Nanobody variants against a Paenibacillus JAB domain protein

The target is a JAB domain-containing protein from Paenibacillus, and the sequence shown may be one domain of it.

Target sequence: MPASHETRQEIWLCASCKKQISEHLTSGLPYETCGVLQGRADMDGLWIDNFIPIRNAAPDPLHHFSLHPEDWTKACLRGDSLIGLFHSHPHSPPLPSSEDLRQLPLFAGMLGVYLIGSPDGDDGEIELNGYRIRQGSDGGYTLQPAVIRHG

Starting nanobody (VHH) sequence: QVQLQESGGGLVQAGGSLRLSCTTSGFTGPIFFVSWFRQAPGEEREFVGAIIPTADSTYYADSVKGRFTISRDNAKNTFYLQMNSLKTEDTAVYYCAAVENSNPYRGGRRRELYWGQGTQVTVSS

This is the structural model for those sequences.
Amino acid sequence: MPASHETRQEIWLCASCKKQISEHLTSGLPYETCGVLQGRADMDGLWIDNFIPIRNAAPDPLHHFSLHPEDWTKACLRGDSLIGLFHSHPHSPPLPSSEDLRQLPLFAGMLGVYLIGSPDGDDGEIELNGYRIRQGSDGGYTLQPAVIRHG
Amino acid sequence: QVQLQESGGGLVQAGGSLRLSCTTSGFTGPIFFVSWFRQAPGEEREFVGAIIPTADSTYYADSVKGRFTISRDNAKNTFYLQMNSLKTEDTAVYYCAAVENSNPYRGGRRRELYWGQGTQVTVSS
Repeated sequence: MPASHETRQEIWLCASCKKQISEHLTSGLPYETCGVLQGRADMDGLWIDNFIPIRNAAPDPLHHFSLHPEDWTKACLRGDSLIGLFHSHPHSPPLPSSEDLRQLPLFAGMLGVYLIGSPDGDDGEIELNGYRIRQGSDGGYTLQPAVIRHG
Repeated sequence: QVQLQESGGGLVQAGGSLRLSCTTSGFTGPIFFVSWFRQAPGEEREFVGAIIPTADSTYYADSVKGRFTISRDNAKNTFYLQMNSLKTEDTAVYYCAAVENSNPYRGGRRRELYWGQGTQVTVSS
């Protein structure tokens, strides 16, 4: 049986969601910010149509994020609209850190997409990278880079 | 049929302890998330705490942190809420809730939320 590439699914991000993410990231500087992504997932893609900011409950929000436990629990209990997570890197590129990967199991089973954003210049612009949350044959989770399509 | 059944509630004096149980049945796949909520008369349901069994991670509301502990017994399909140093403010009906771990991006299957019927905890002064 030939090994084939997994079906690639696009990440679709609505323009208002991108604007909300940019505003949330920028207004929270120099601290890390986070939020949840709502929308739908199907065989053809992951469609983000709403962004909800979540309080960062980390003791050191300059260097870490932690989803506020009550806000996160409520998001998990809503179930079918929750498809992803966002957090920011105020002082580094929007690439997954070793810490991000280590913490992935805390939310990966509920989610299909992970966005990481960083400031890009001085005009409130951001660099935003998207990742598909994948589960390997060993049951572990990984982040696969994906193209974000903007609508 | 997925069912959650709480038990272990009762009357206890302030400073005492109780252990609540949430017994699960009828799930066809693994449970992703179990949470405890409580509701006092005339109030909205209040988050108490949660466990993600696959990551063995627990979360608690500030009002109960350090006094309550969530654990599980996979052999009995049961989740526990150990309540210590109980206060009269802890008086409420306690509910467990669960979210099934399904694969939402393959086939678009809805995740379902399930609630138990509740168990009364009364803390007397």

With each chain numbered sequentially, the target site includes a helix spanning Pro69 to Leu77, a helical turn from Pro105 to Phe107, the loops following each, and strand residues such as Ala41 and Ile83. All structures and outcomes here are computed, and none rests on a measured affinity. Each mutant is made from the current lead and compared with it.

The first swap, L113A, shortens a CDR3 leucine that rests against target Leu77. It is expected to raise affinity, and the mutant becomes the current lead. Alanine still reaches Leu77, while binder Phe32 gains target Phe107, binder Asn101 gains target Gly109, and binder Tyr105 hydrogen-bonds to the backbone of target Ile133. Less bulk may let the nanobody settle closer.

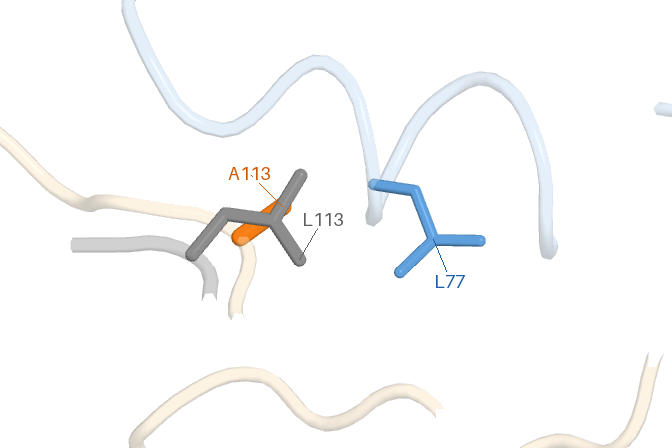
L113A beside target Leu77, with the old side chain gray, the new one orange and target residues blue. These views use one predicted model apiece and draw its polar contacts as dashes; only those that persist from model to model count as bonds in the text.

S35V replaces a CDR1 serine that only grazes target Thr73. With it in place, the target is predicted to be engaged about as well as by the current lead, so serine stays. Valine meets Thr73 more fully and the pose shifts. CDR3 trades some contacts for others and binder Phe37 loses Thr73, so gains and losses may cancel.

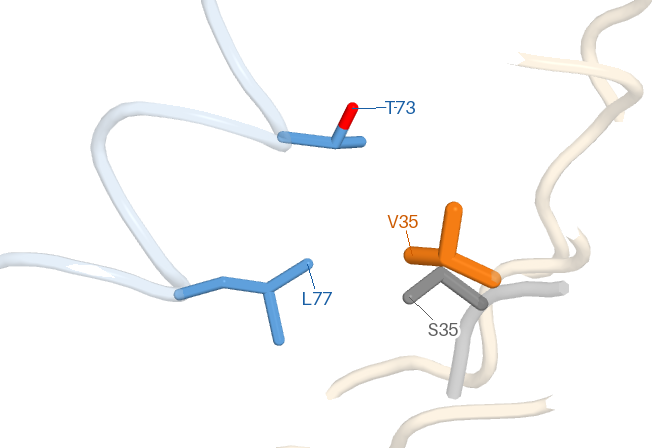
S35V with target Thr73 and Leu77.

R111V removes a CDR3 arginine that lies against target Gly79 and Met110 and hydrogen-bonds to the target backbone at Gly79, Leu82 and Met110. The mutant underperforms the current lead in prediction. Valine keeps only the Met110 contact, probably because it has neither the reach nor the polar groups to tie these loops together.

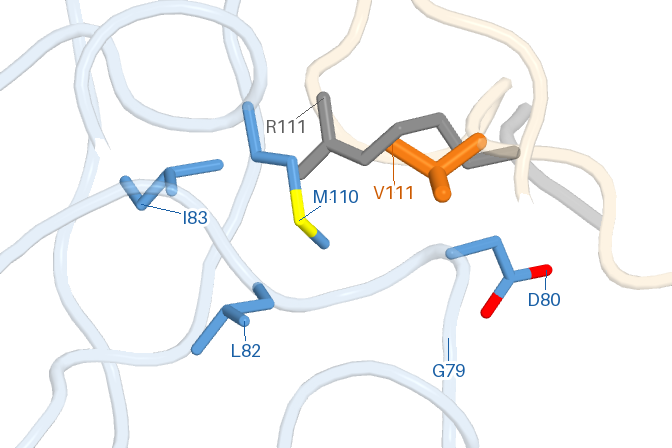
R111V with target Gly79, Leu82 and Met110.

Y59L changes the CDR2 tyrosine that sits on target Pro69. It is expected to leave affinity about intact, and the current lead stands. Leucine also covers Pro69, which suggests an aromatic ring is not essential, although CDR3 loses its contacts with target Leu111 and Ile133.

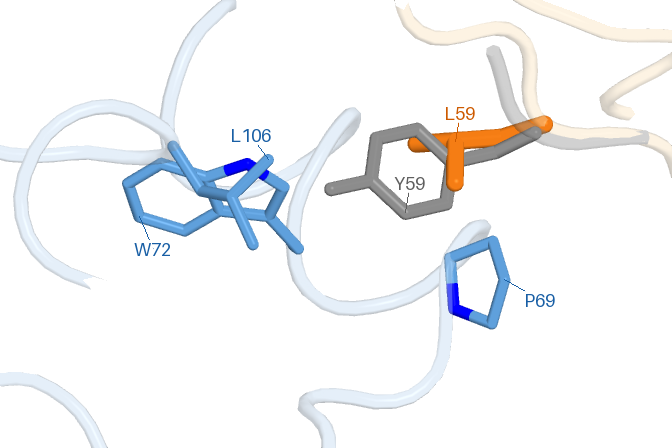
Y59L with target Pro69, Trp72 and Leu106.

Y59I puts isoleucine in place of the same tyrosine over target Pro69. Here the modelled engagement is worse than the current lead's. The Pro69 contact survives, but binder Phe37, Asn101 and Tyr105 lose target Thr73, Gly109 and Ile133, respectively. Since leucine is tolerated, branching next to the backbone may be the difficulty.

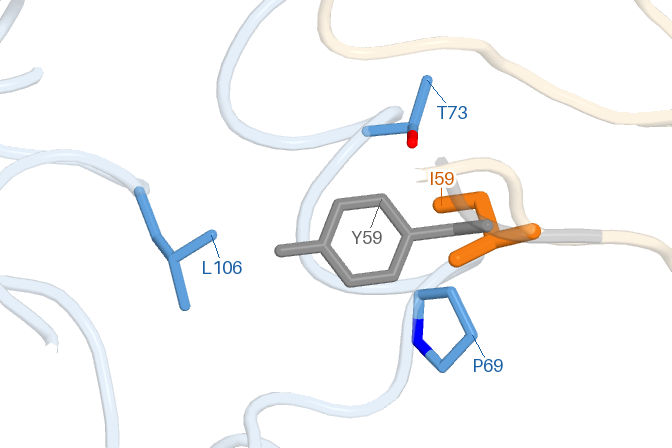
Y59I with target Pro69, Thr73 and Leu106.

P104Y replaces a CDR3 proline touching target Met110 and Leu111. The binder bearing it is predicted to outperform the current lead and takes its place. Tyrosine reaches target Ala41 and Ile83, and binder Ser102 picks up Met110. Covering that nonpolar strand surface apparently outweighs the loss of binder Tyr105's contacts with target Leu46 and Ile133, and of binder Arg111's hydrogen bond to target Leu82.

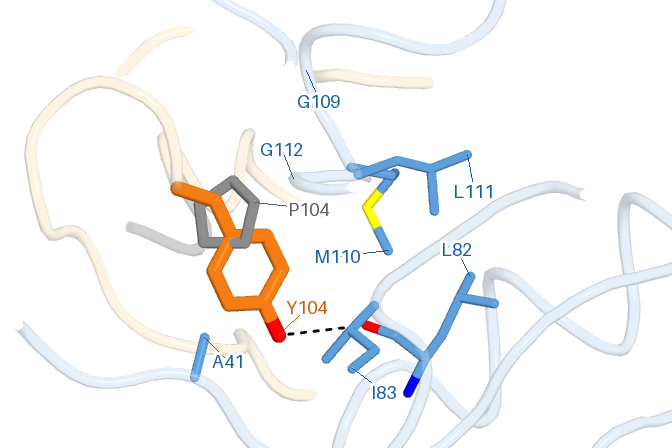
P104Y with target Ala41, Ile83, Met110 and Leu111.

S35N alters the CDR1 serine, which now brushes target Thr73 and Leu77. The swap is expected to lower affinity and is dropped. Asparagine presses on Thr73, while binder Phe33 gains target Trp72 and loses Leu77. Valine was tolerated in an earlier lead, so the cost may come from crowding a polar amide against the helix.

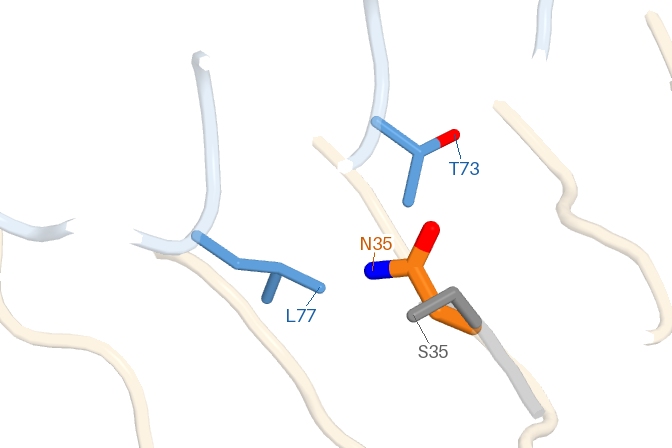
S35N with target Thr73 and Leu77.

F33Y adds a hydroxyl to the CDR1 ring lying across target Thr73, Cys76 and Leu77. With it in place, predicted engagement is far worse than the current lead's. Tyrosine hydrogen-bonds to Thr73 and meets target Trp72 but leaves Cys76 and Leu77. Nearby binder residues also lose target Pro105, Leu106 and Gly109. The new bond seems a poor exchange for the disturbed packing.

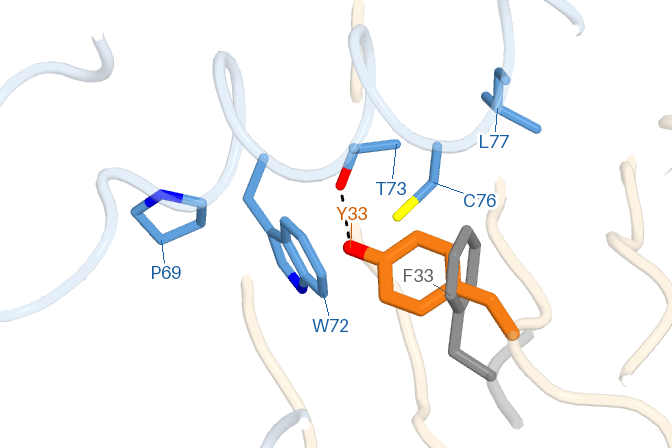
F33Y with target Trp72, Thr73, Cys76 and Leu77.

I52V trims the CDR2 isoleucine that contacts target Leu106. The mutant is computed to fall behind the current lead. Valine makes no lasting contact with the target and is probably too short. New contacts from binder Phe37 to target Lys74 and from binder Ala97 to target Leu77 do not compensate.

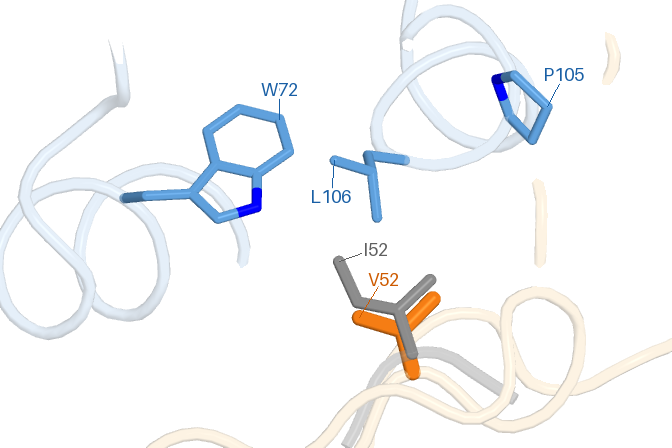
I52V with target Trp72, Pro105 and Leu106.

A113Y puts a large ring where the CDR3 alanine meets target Leu77. It is expected to lower affinity sharply, so alanine stays. Tyrosine only skims target Leu77 and Arg78, and a salt bridge gained between binder Arg110 and target Asp80 does not rescue it. Alanine is favored over both leucine and tyrosine, which points to limited room.

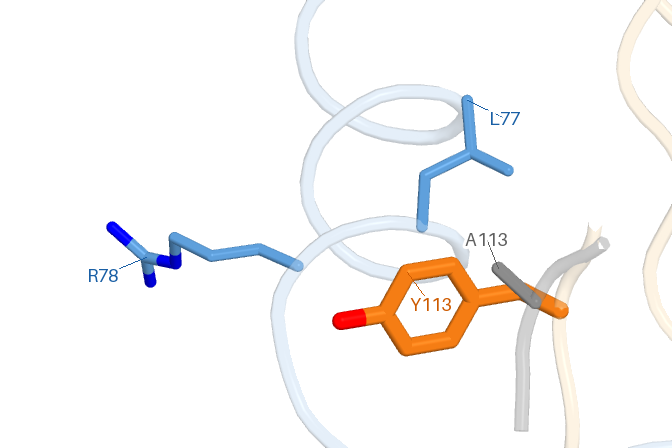
A113Y with target Leu77 and Arg78.

F32P replaces the CDR1 phenylalanine nestled among target Trp72, Cys76, Leu106, Phe107, Gly109 and Met110. With proline in place, the target is predicted to be engaged less well than by the current lead. Only Gly109 and Met110 remain in its reach, and the likely cost is an unfilled hydrophobic pocket.

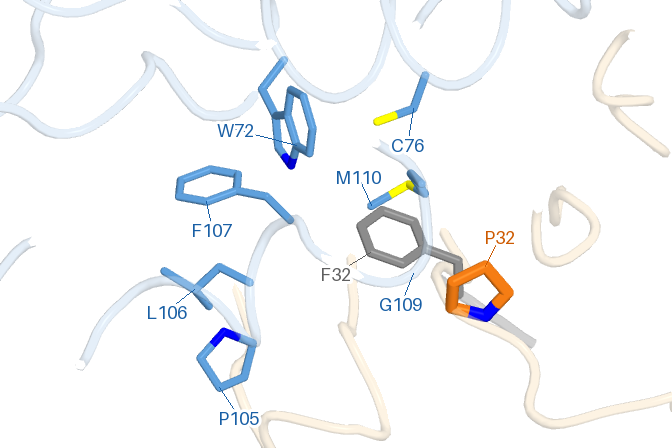
F32P with target Trp72, Cys76, Leu106, Phe107, Gly109 and Met110.

F32V substitutes valine for the same pocket-filling ring. This mutant also trails the current lead in prediction. Valine touches just target Gly109 and Met110, and the pose shifts, rearranging neighboring contacts. That an ordinary small side chain also loses suggests the missing ring matters, apart from any backbone effect of proline.

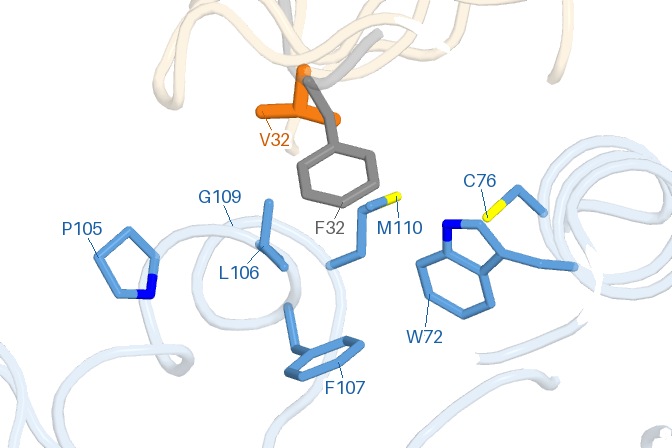
F32V with target Trp72, Cys76, Leu106, Phe107, Gly109 and Met110.

Y104R puts a charge in place of the CDR3 tyrosine covering target Ala41 and Ile83. A large drop in affinity is expected, and tyrosine is kept. Arginine leaves both residues and only grazes target Asp80, while binder Ser102 loses target Met110. It appears to give up nonpolar contact without earning a salt bridge.

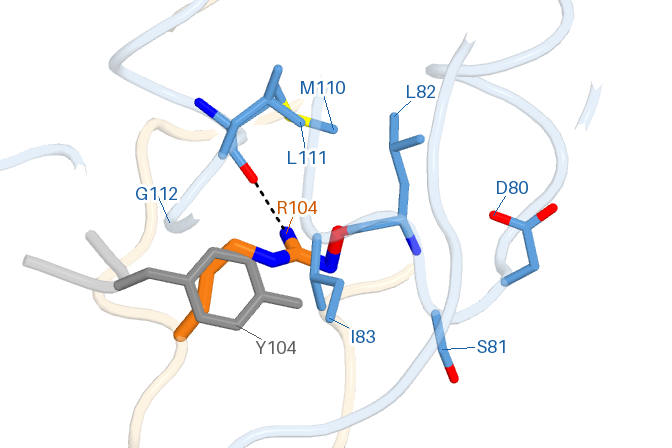
Y104R with target Asp80, Ile83 and Met110.

F33L exchanges the CDR1 ring on target Thr73, Cys76 and Leu77 for an aliphatic side chain. The binder bearing it is predicted to outperform the current lead by a wide margin and replaces it. Leucine keeps the same partners, binder Ala97 gains Leu77, and binder Val99 moves from target Met110 to Cys76. A smaller nonpolar group may fit the helix more snugly, though these modest changes do not explain the size of the gain.

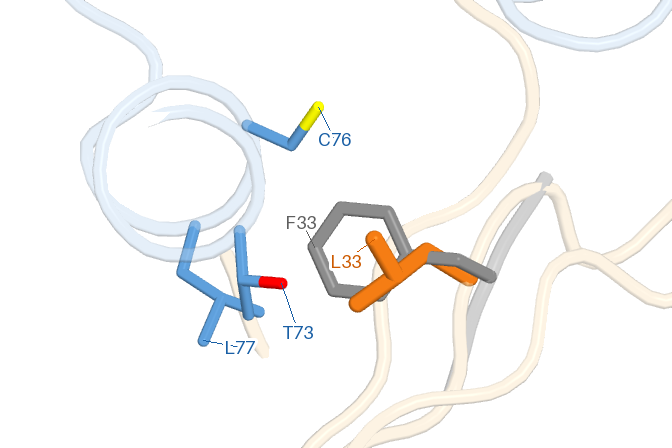
F33L with target Thr73, Cys76 and Leu77.

I52Y enlarges the CDR2 isoleucine resting on target Leu106. Modelled engagement is worse than the current lead's, so isoleucine stays. Tyrosine moves to target Trp72 and hydrogen-bonds to the backbone and side chain of target Thr73. Binder Phe37, Phe47 and Ala55 lose target Thr73, Pro69 and Pro105, respectively, suggesting that the ring unsettles its neighbors.

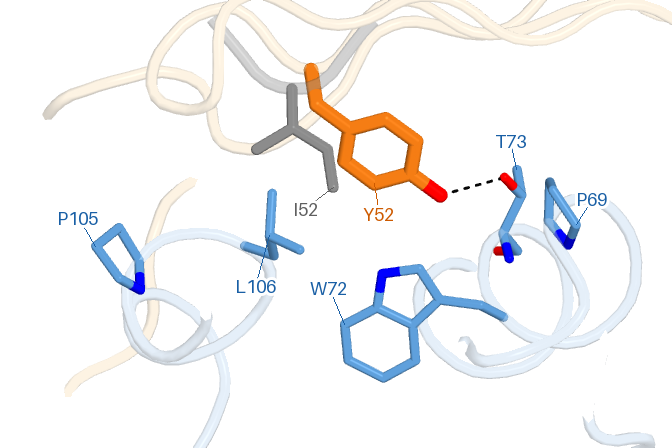
I52Y with target Trp72, Thr73 and Leu106.

The best design overall is L113A+P104Y+F33L. It ranks far above the start in prediction, and its interface is modelled with confidence.

Final sequence: QVQLQESGGGLVQAGGSLRLSCTTSGFTGPIFLVSWFRQAPGEEREFVGAIIPTADSTYYADSVKGRFTISRDNAKNTFYLQMNSLKTEDTAVYYCAAVENSNYYRGGRRREAYWGQGTQVTVSS

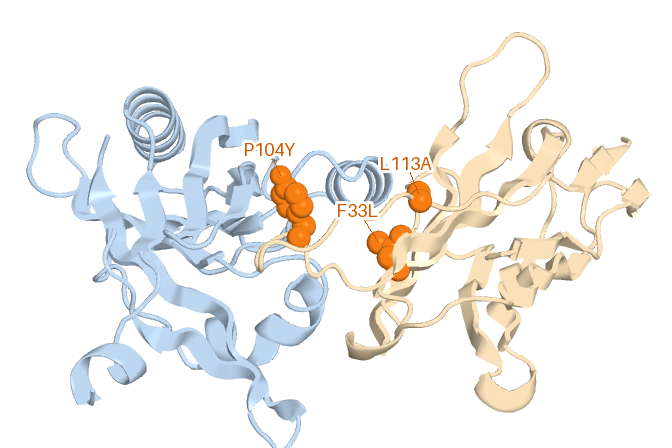
The final complex, with the target pale blue, the binder pale orange and the side chains of L113A+P104Y+F33L as orange spheres.

The predictions favor a closely fitted, mostly nonpolar interface. On the binder, position 32 does best with phenylalanine in the pocket around target Trp72 and Phe107, position 33 with leucine against the helix, and position 52 with isoleucine reaching target Leu106. Position 104 favors tyrosine, which in the final model lies against target Gly39, Arg40, Ser81 and Ile83 and hydrogen-bonds to the Gly39 backbone. Position 113 favors a small alanine beside target Leu77. Binder framework residues Phe37, Phe47 and Trp115 also line the helix, though no mutant tests them.

Binder position 59 accepts tyrosine or leucine, and position 35 serine or valine. Arginine is preferred to valine at 111, although its early hydrogen bonds are absent from the final model. The predictions disfavor shrinking 32 or 52, bulk at 113, arginine at 104, isoleucine at 59 and asparagine at 35. They also disfavor tyrosine at 33 or 52, where hydrogen bonding to target Thr73 comes with a loss of nonpolar packing.